Side-chain replacements in a minibinder designed against PemK

The target is the bacterial growth inhibitor PemK, or a domain of it, with this sequence: MSLPKPIPGLVISYSYLWVREYGKGAEEGRKSRPCAIVAARRIVEGREVVTVVPITHSAPADPVDAVEIPAQLKAHLGLDETPSWIVVTETNDFLWPGPDLRPIAGSKPSRFDYGMLPPRFYAYLRDRILQAHASRTLQQVRRTE

The site combines a helix near the end of this chain with neighboring strands and loops. The starting design is a helical minibinder of 70 residues: NNMTHEEFVEKAAQEMADKMKELGIPKDRIDDFRKLFLLLFGYGEEAEEPEKRKEIMKFVKEVLEKLKKQ

Computed backbone of the complex, before any changes:
Amino acid sequence: MSLPKPIPGLVISYSYLWVREYGKGAEEGRKSRPCAIVAARRIVEGREVVTVVPITHSAPADPVDAVEIPAQLKAHLGLDETPSWIVVTETNDFLWPGPDLRPIAGSKPSRFDYGMLPPRFYAYLRDRILQAHASRTLQQVRRTE
Amino acid sequence: NNMTHEEFVEKAAQEMADKMKELGIPKDRIDDFRKLFLLLFGYGEEAEEPEKRKEIMKFVKEVLEKLKKQ
């Protein structure tokens, strides 16, 4: 089992905990999903605090709340053909690799990532996260461990 | 220009924070935004490239314009 290096732009398979579910007392995400790493900050002993945003098939009610992933990029990452959005209004933060990093189902050997967002798309995503947060407080869930 | 990437991003973050304060945005929101800005722009060596610095300053301008419209 090999783990990738956690760097901004990497898309990982992660058991994301939605803010709404966390607010209802949930301690675990319901399933793993693709999540994009948007920040990684080294702390002591070589560990990183990683910030991720979730990818979903649920279209946003307000287009400023999510970034649609172009079909070409989805194919590049090996994601399915169902339209997908990166939600930019909430994050999970955790110490890498953490108990919620999950292998991609069916991968052999086990893989934990789908690959990298292209640099131009990552820059766009970063800008959209900052724009959303400038308008209102970004909601963050700190995961245990 | 002798400014490092980290120094450039920190100056841009401070400029954003100052303008947000002028617009009346609460300190705790400014502090949270500043932290996120530094985390998201602080990766890599690209800010020493003139084009990357232009991209960052374009972003700063766009955000400030949106905030003025609120």

All structures and outcomes described here are model predictions, and none has been tested by experiment. Each variant is made from the best design so far, and replacements always refer to the binder.

F59K puts a charge in place of an aromatic ring in helix 3. The ring's contacts are unknown because the starting design cannot be placed reliably on PemK. F59K is predicted to impair binding. The variant has no dependable placement either, so no contact explains the decline.

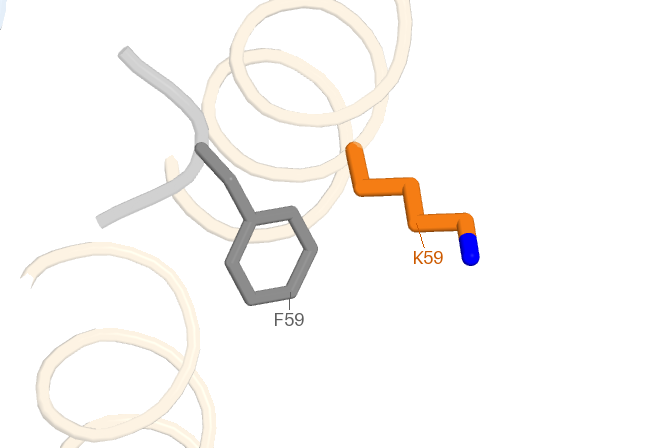
F59K, with the old binder laid onto the new pose, the old side chain gray and the new one orange; target residues, blue in other close-ups, are too distant to appear. Dashes in these pictures mark polar contacts in a single prediction; a bond that most other predictions lack is treated as absent in the text.

F33Y adds a hydroxyl to a ring in helix 2 whose partners are likewise undefined. With F33Y in place, predicted binding falls. The pose remains uncertain, although the result may mean that this position disfavors polar groups.

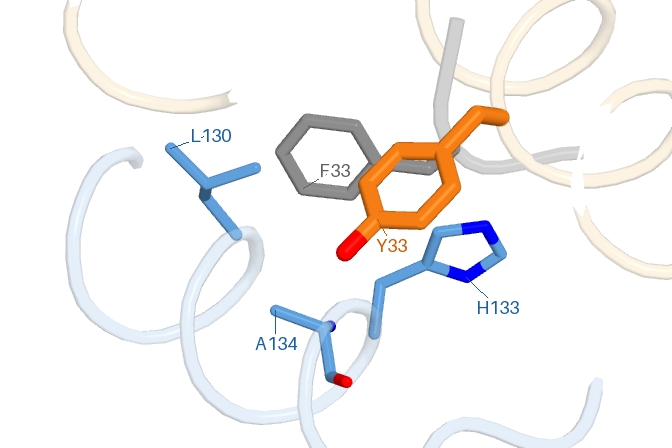
F33Y with target residues Leu130, His133 and Ala134.

F37I exchanges another helix 2 ring, also without assignable contacts, for a branched aliphatic side chain. In this variant, predicted recognition of the target is poorer than in the starting design. No reliable pose emerges to show why.

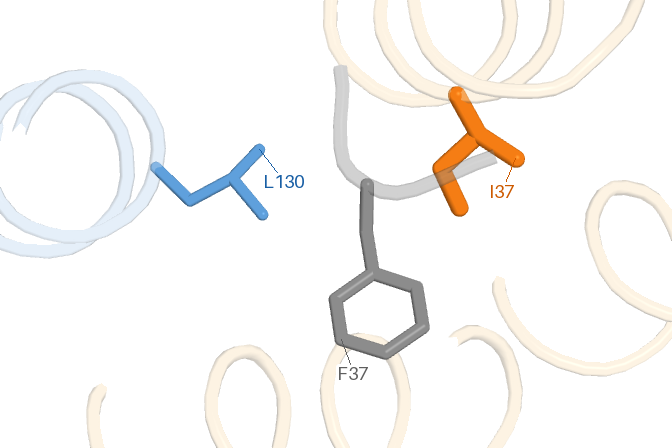
F37I beside target residue Leu130.

E6K reverses a charge in helix 1 that has no established target partner. When E6K is applied, modelled binding should persist about unchanged. The placement is still unresolved, and the replacement is not kept.

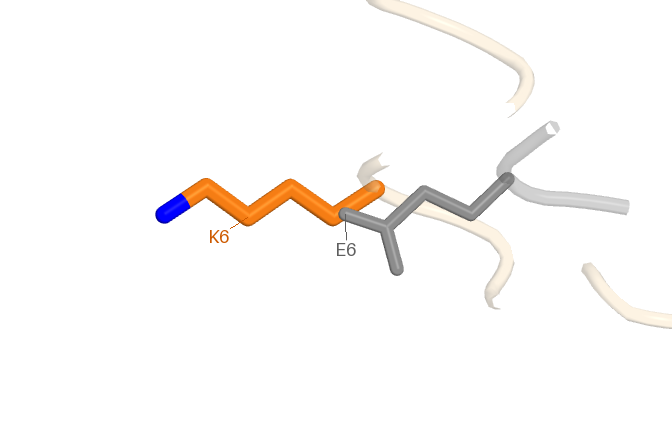
E6K, with no target residue near enough to be drawn.

R29M, Y43I and L67I alter helix 2, the following loop and helix 3, all at residues with undetermined contacts. Their likely effect is that predicted binding gets weaker. The binder still lacks a settled position, and the loss cannot be traced to any one replacement.

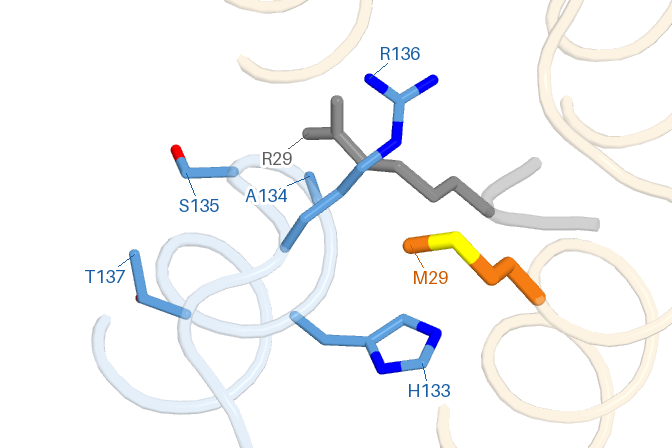
R29M with the target segment from His133 to Thr137.

L40F enlarges a hydrophobic residue in helix 2 whose partners are not yet defined. It makes little difference to predicted binding. The pose stays ambiguous, and the starting design remains the best so far.

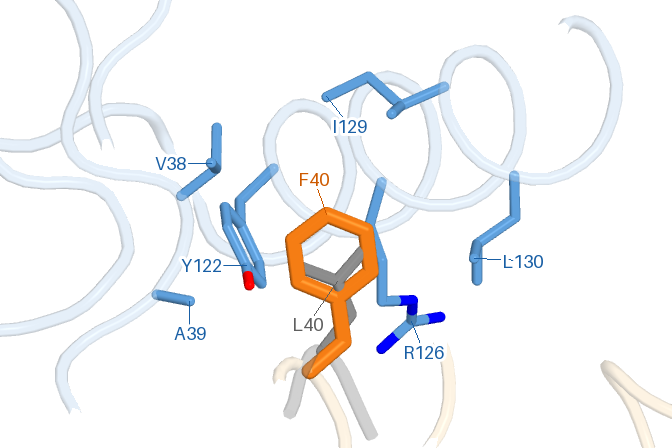
L40F among target residues including Val38, Tyr122, Arg126 and Ile129.

L39K replaces the adjacent leucine, also without known contacts, with a long, positively charged side chain. With L39K in place, predicted binding rises, and the binder takes up a defined position. Its Lys39 rests against target Ala39, forms a salt bridge with target Asp93 and hydrogen bonds to target Gln140. These polar interactions with the strands, which leucine cannot make, plausibly help to orient this design. L39K is carried forward.

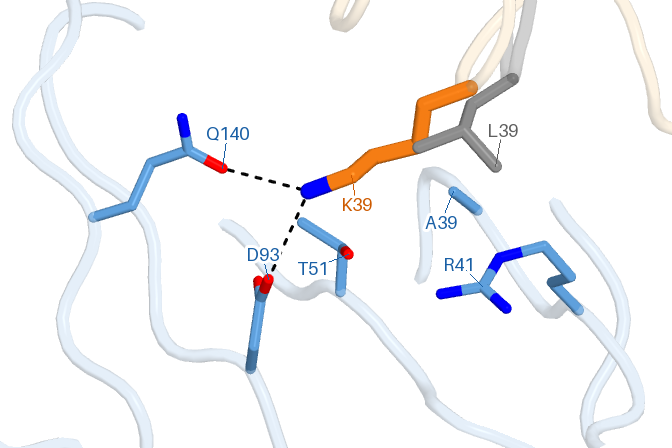
L39K with target residues Ala39, Arg41, Thr51, Asp93 and Gln140.

E45N, E62K and K66M are made together. Beforehand, binder Glu45 has no lasting target contact, Glu62 grazes target Gln131, and Lys66 hydrogen bonds to that glutamine. In this variant, predicted recognition is greatly improved over the best design so far. Binder Asn45 and Lys62 are as little engaged as their predecessors, while Met66 lies against Gln131. Elsewhere, the salt bridge to target Arg126 passes from binder Glu55 to Glu46, and binder Arg29 meets target Arg136 despite their like charges. Altered charge may let the binder settle differently, but no single replacement can be credited. All three are kept.

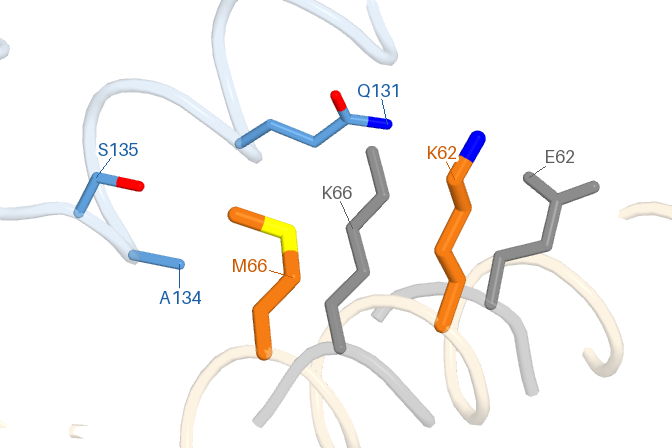
K66M and E62K with target residues Gln131, Ala134 and Ser135.

R29Y replaces an arginine that hydrogen bonds to the backbone of target Ala134 and lies against target Arg136. When R29Y is applied, binding is expected to weaken sharply. The binder can no longer be placed with confidence. Arginine's flexible reach to the backbone may be worth more than relief from the nearby positive charge.

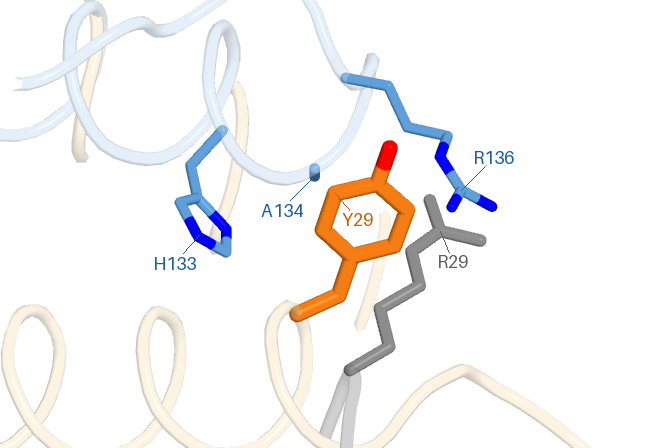
R29Y laid onto the earlier design's pose, with target residues His133, Ala134 and Arg136.

F33R replaces a ring that sits against target Leu130, His133 and Ala134. The likely effect is that predicted binding gets much weaker. Binder Arg33 still touches His133 and Ala134 and hydrogen bonds to their backbones, but it leaves Leu130, and binder Arg29 loses its own backbone bond. The new hydrogen bonds apparently cannot compensate for putting a charge on this nonpolar patch.

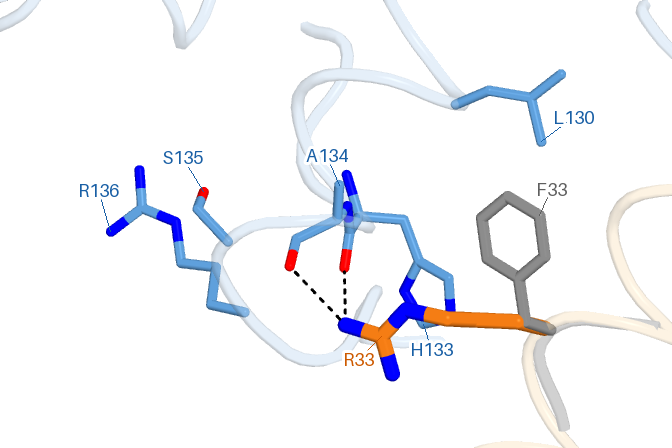
F33R with target residues including Leu130, His133 and Ala134.

F59L reduces the size of a side chain that contacts target Asp127, Leu130 and Gln131. It is predicted to improve binding by a large margin. Leucine keeps the same partners, while binder Lys62, Val63 and Met66 gain packing against target Gln131, Leu130 and Ala134, respectively. Binder Arg29 parts from the like-charged target Arg136, and binder Phe41 from Leu130. A smaller hydrophobic residue seems to let helix 3 lie closer along the target helix. F59L is carried forward.

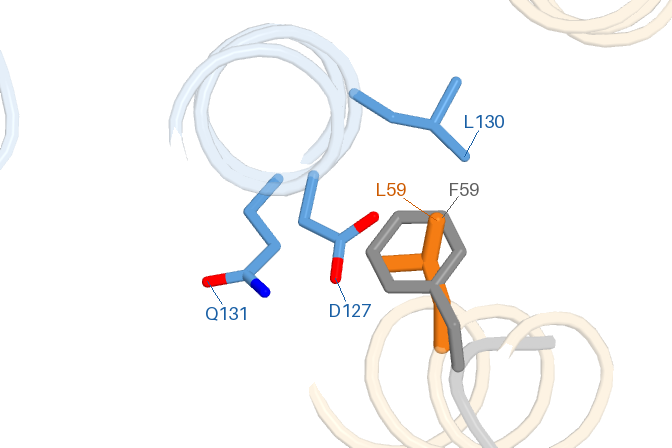
F59L with target residues Asp127, Leu130 and Gln131.

R29Q, Y43H and L59K change residues that respectively engage the target's Ala134 backbone, its Ile7 and Pro8, and its Asp127, Leu130 and Gln131. With these in place, predicted binding falls steeply. Binder Gln29 only brushes target Arg136, and His43 shifts to target Ala40 and Arg41, hydrogen bonding to the alanine's backbone. Binder Lys59 forms a salt bridge with Asp127 but leaves the other two partners, and helix 3 loses further packing. The new polar contacts may be a poor trade, although the individual effects cannot be separated.

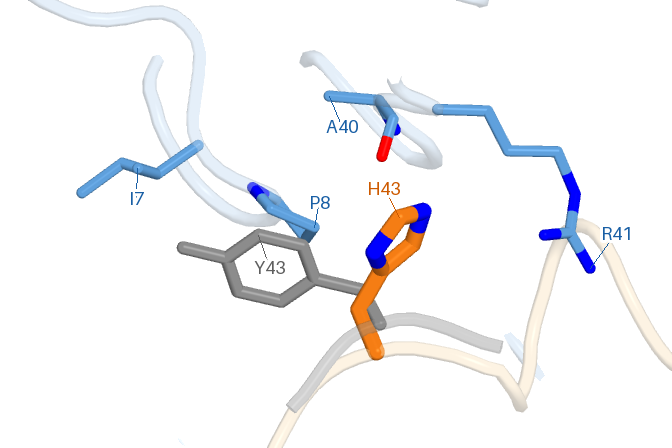
Y43H with target residues Ile7, Pro8, Ala40 and Arg41.

M66Q puts an amide where methionine touches target Gln131 and Ala134. In this variant, predicted recognition is about equal to that of the best design so far. Binder Gln66 gives up Ala134 but stays against Gln131 and hydrogen bonds to its backbone, possibly an even exchange. Methionine is retained.

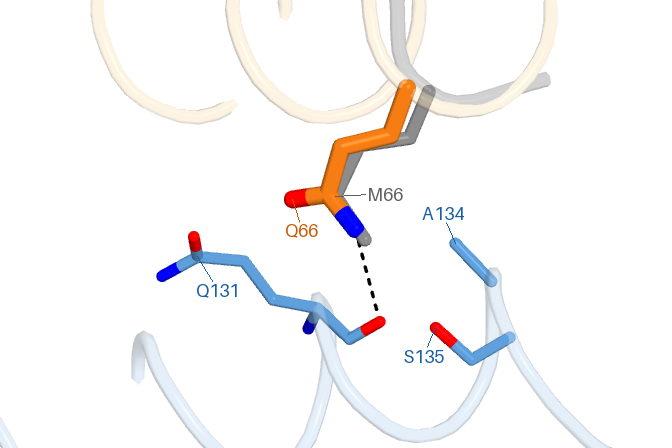
M66Q with target residues Gln131, Ala134 and Ser135.

M66K restores the original lysine at the same contact with target Gln131 and Ala134. When M66K is applied, modelled binding should hold roughly steady. Lysine touches both residues, presumably through its aliphatic stem, suggesting that methionine contributes little that is specific. The replacement is not adopted.

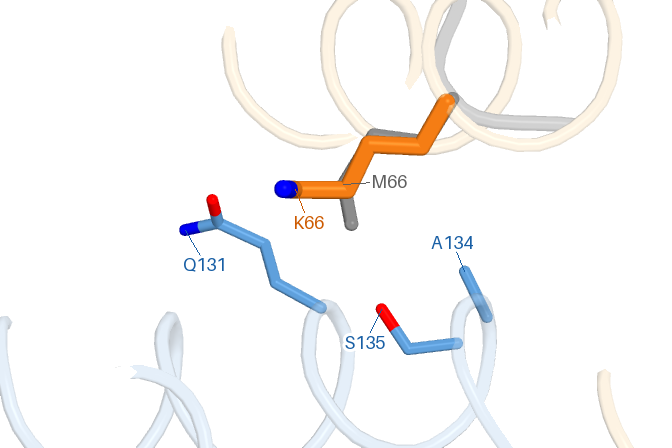
M66K with target residues Gln131, Ala134 and Ser135.

K39L, Y43W and M66T replace the lysine facing target Ala39, Asp93 and Gln140, the tyrosine on target Ile7 and Pro8, and the methionine on target Gln131 and Ala134. The likely effect is that predicted binding gets neither clearly stronger nor weaker. Binder Leu39 touches target Ala39 and Arg41, Trp43 keeps the tyrosine's partners, and Thr66 keeps only Ala134, while binder Lys62 no longer packs against Gln131. The Asp93 salt bridge may be dispensable in this more developed interface, or another replacement may offset its loss. None is kept.

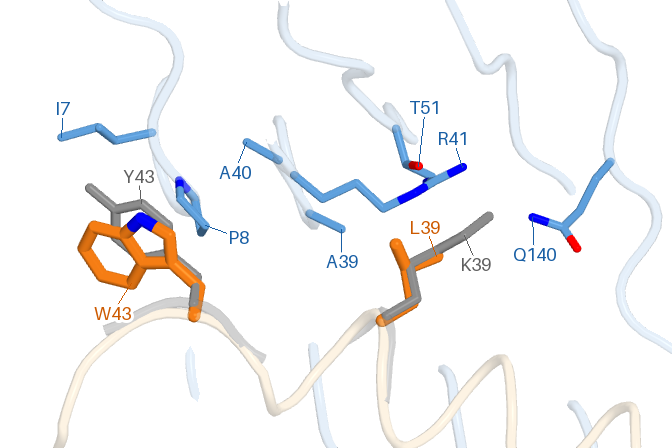
K39L and Y43W with target residues including Ile7, Pro8, Ala39, Arg41 and Gln140.

F41L removes a ring that lies against target Arg126. It is expected to impair binding severely. Binder Leu41 touches both Arg126 and target Leu130, and binder Lys39 gains a hydrogen bond to target Thr51, while Met66 loses target Ala134. These contacts do not readily explain so large a decline, though a flat ring may suit the arginine or support the binder's own core better.

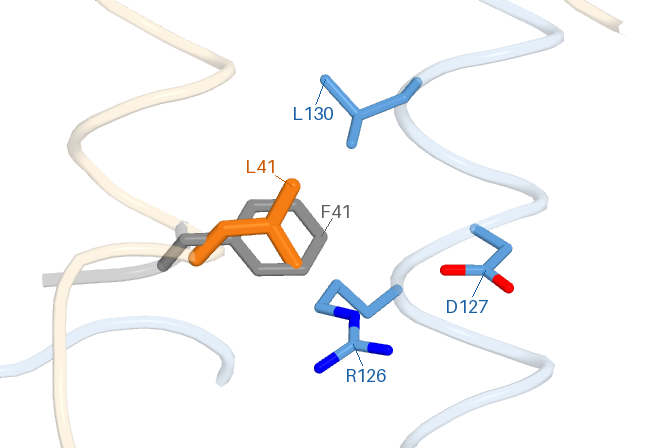
F41L with target residues Arg126, Asp127 and Leu130.

L36Q, L40G and F41Y all lie in helix 2. Binder Leu36 contacts target Leu130, His133 and Leu138, Leu40 contacts target Val38, Arg126 and Ile129, and Phe41 also meets Arg126. With these replacements in place, predicted binding drops heavily, and no trustworthy pose remains. Together they probably strip away much of the hydrophobic face, and glycine may also destabilize the helix.

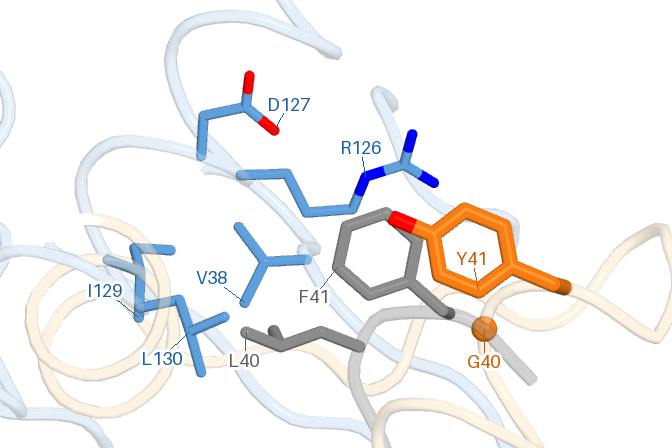
F41Y and L40G laid onto the earlier design's pose, with target residues including Val38, Arg126, Ile129 and Leu130.

Q14E, F41N and L59K change a helix 1 glutamine with no persistent target contact, the ring on target Arg126, and the leucine on target Asp127, Leu130 and Gln131. In this variant, predicted recognition is far poorer than in the best design so far. Binder Glu14 stays unengaged, and Asn41 only skims Arg126 and Leu130. Binder Lys59 pairs with Asp127 but also approaches the positive Arg126. Binder Tyr43 moves from target Ile7 and Pro8 to target Arg41, and Val63 leaves Leu130. Lost hydrophobic packing is a plausible cause, though no replacement is isolated.

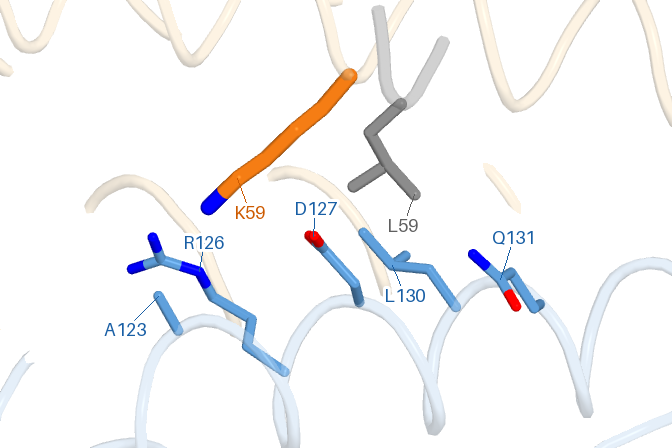
L59K with target residues Ala123, Arg126, Asp127, Leu130 and Gln131.

The best design overall carries L39K, E45N, F59L, E62K and K66M. It has a confidently modelled interface and is predicted to bind far better than the starting design. Its sequence is: NNMTHEEFVEKAAQEMADKMKELGIPKDRIDDFRKLFLKLFGYGNEAEEPEKRKEIMKLVKKVLEMLKKQ

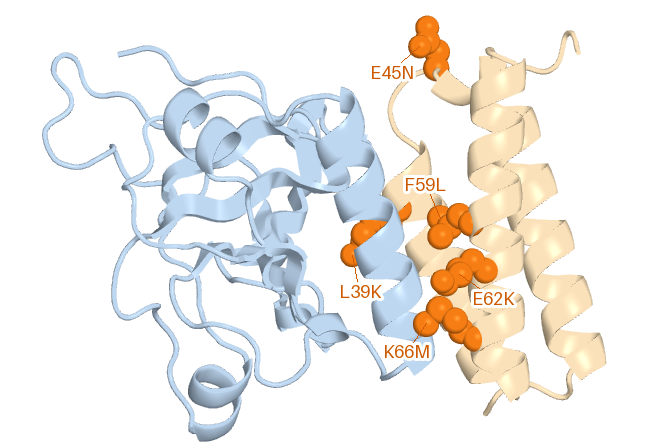
The final complex, with the target pale blue, the binder pale orange and the side chains that differ from the start as orange spheres.

The predictions favor a hydrophobic binder face laid along the target helix from Arg126 to Ala134, centered on Leu130. Binder Phe33, Leu36, Leu40 and Phe41 supply it from helix 2, and Leu59, Val63 and Leu67 from helix 3. Phenylalanine is the preferred residue among those tried at positions 33 and 41, whereas position 59 does best with the smaller leucine. At position 43, tyrosine or tryptophan covers target Ile7 and Pro8.

Polar contacts are favored around this face. Binder Arg29 and Gln70 hydrogen bond to the backbone of target Ala134, and Glu46 pairs with target Arg126. Binder Lys39 reaches target Asp93 and Gln140, which helps in the starting design but may not be essential later. Position 66 accepts methionine, glutamine or lysine. The predictions argue against tyrosine at 29, polar groups at 33, lysine at 59, and thinning the hydrophobic face of helix 2, even where a replacement offers a new hydrogen bond or salt bridge.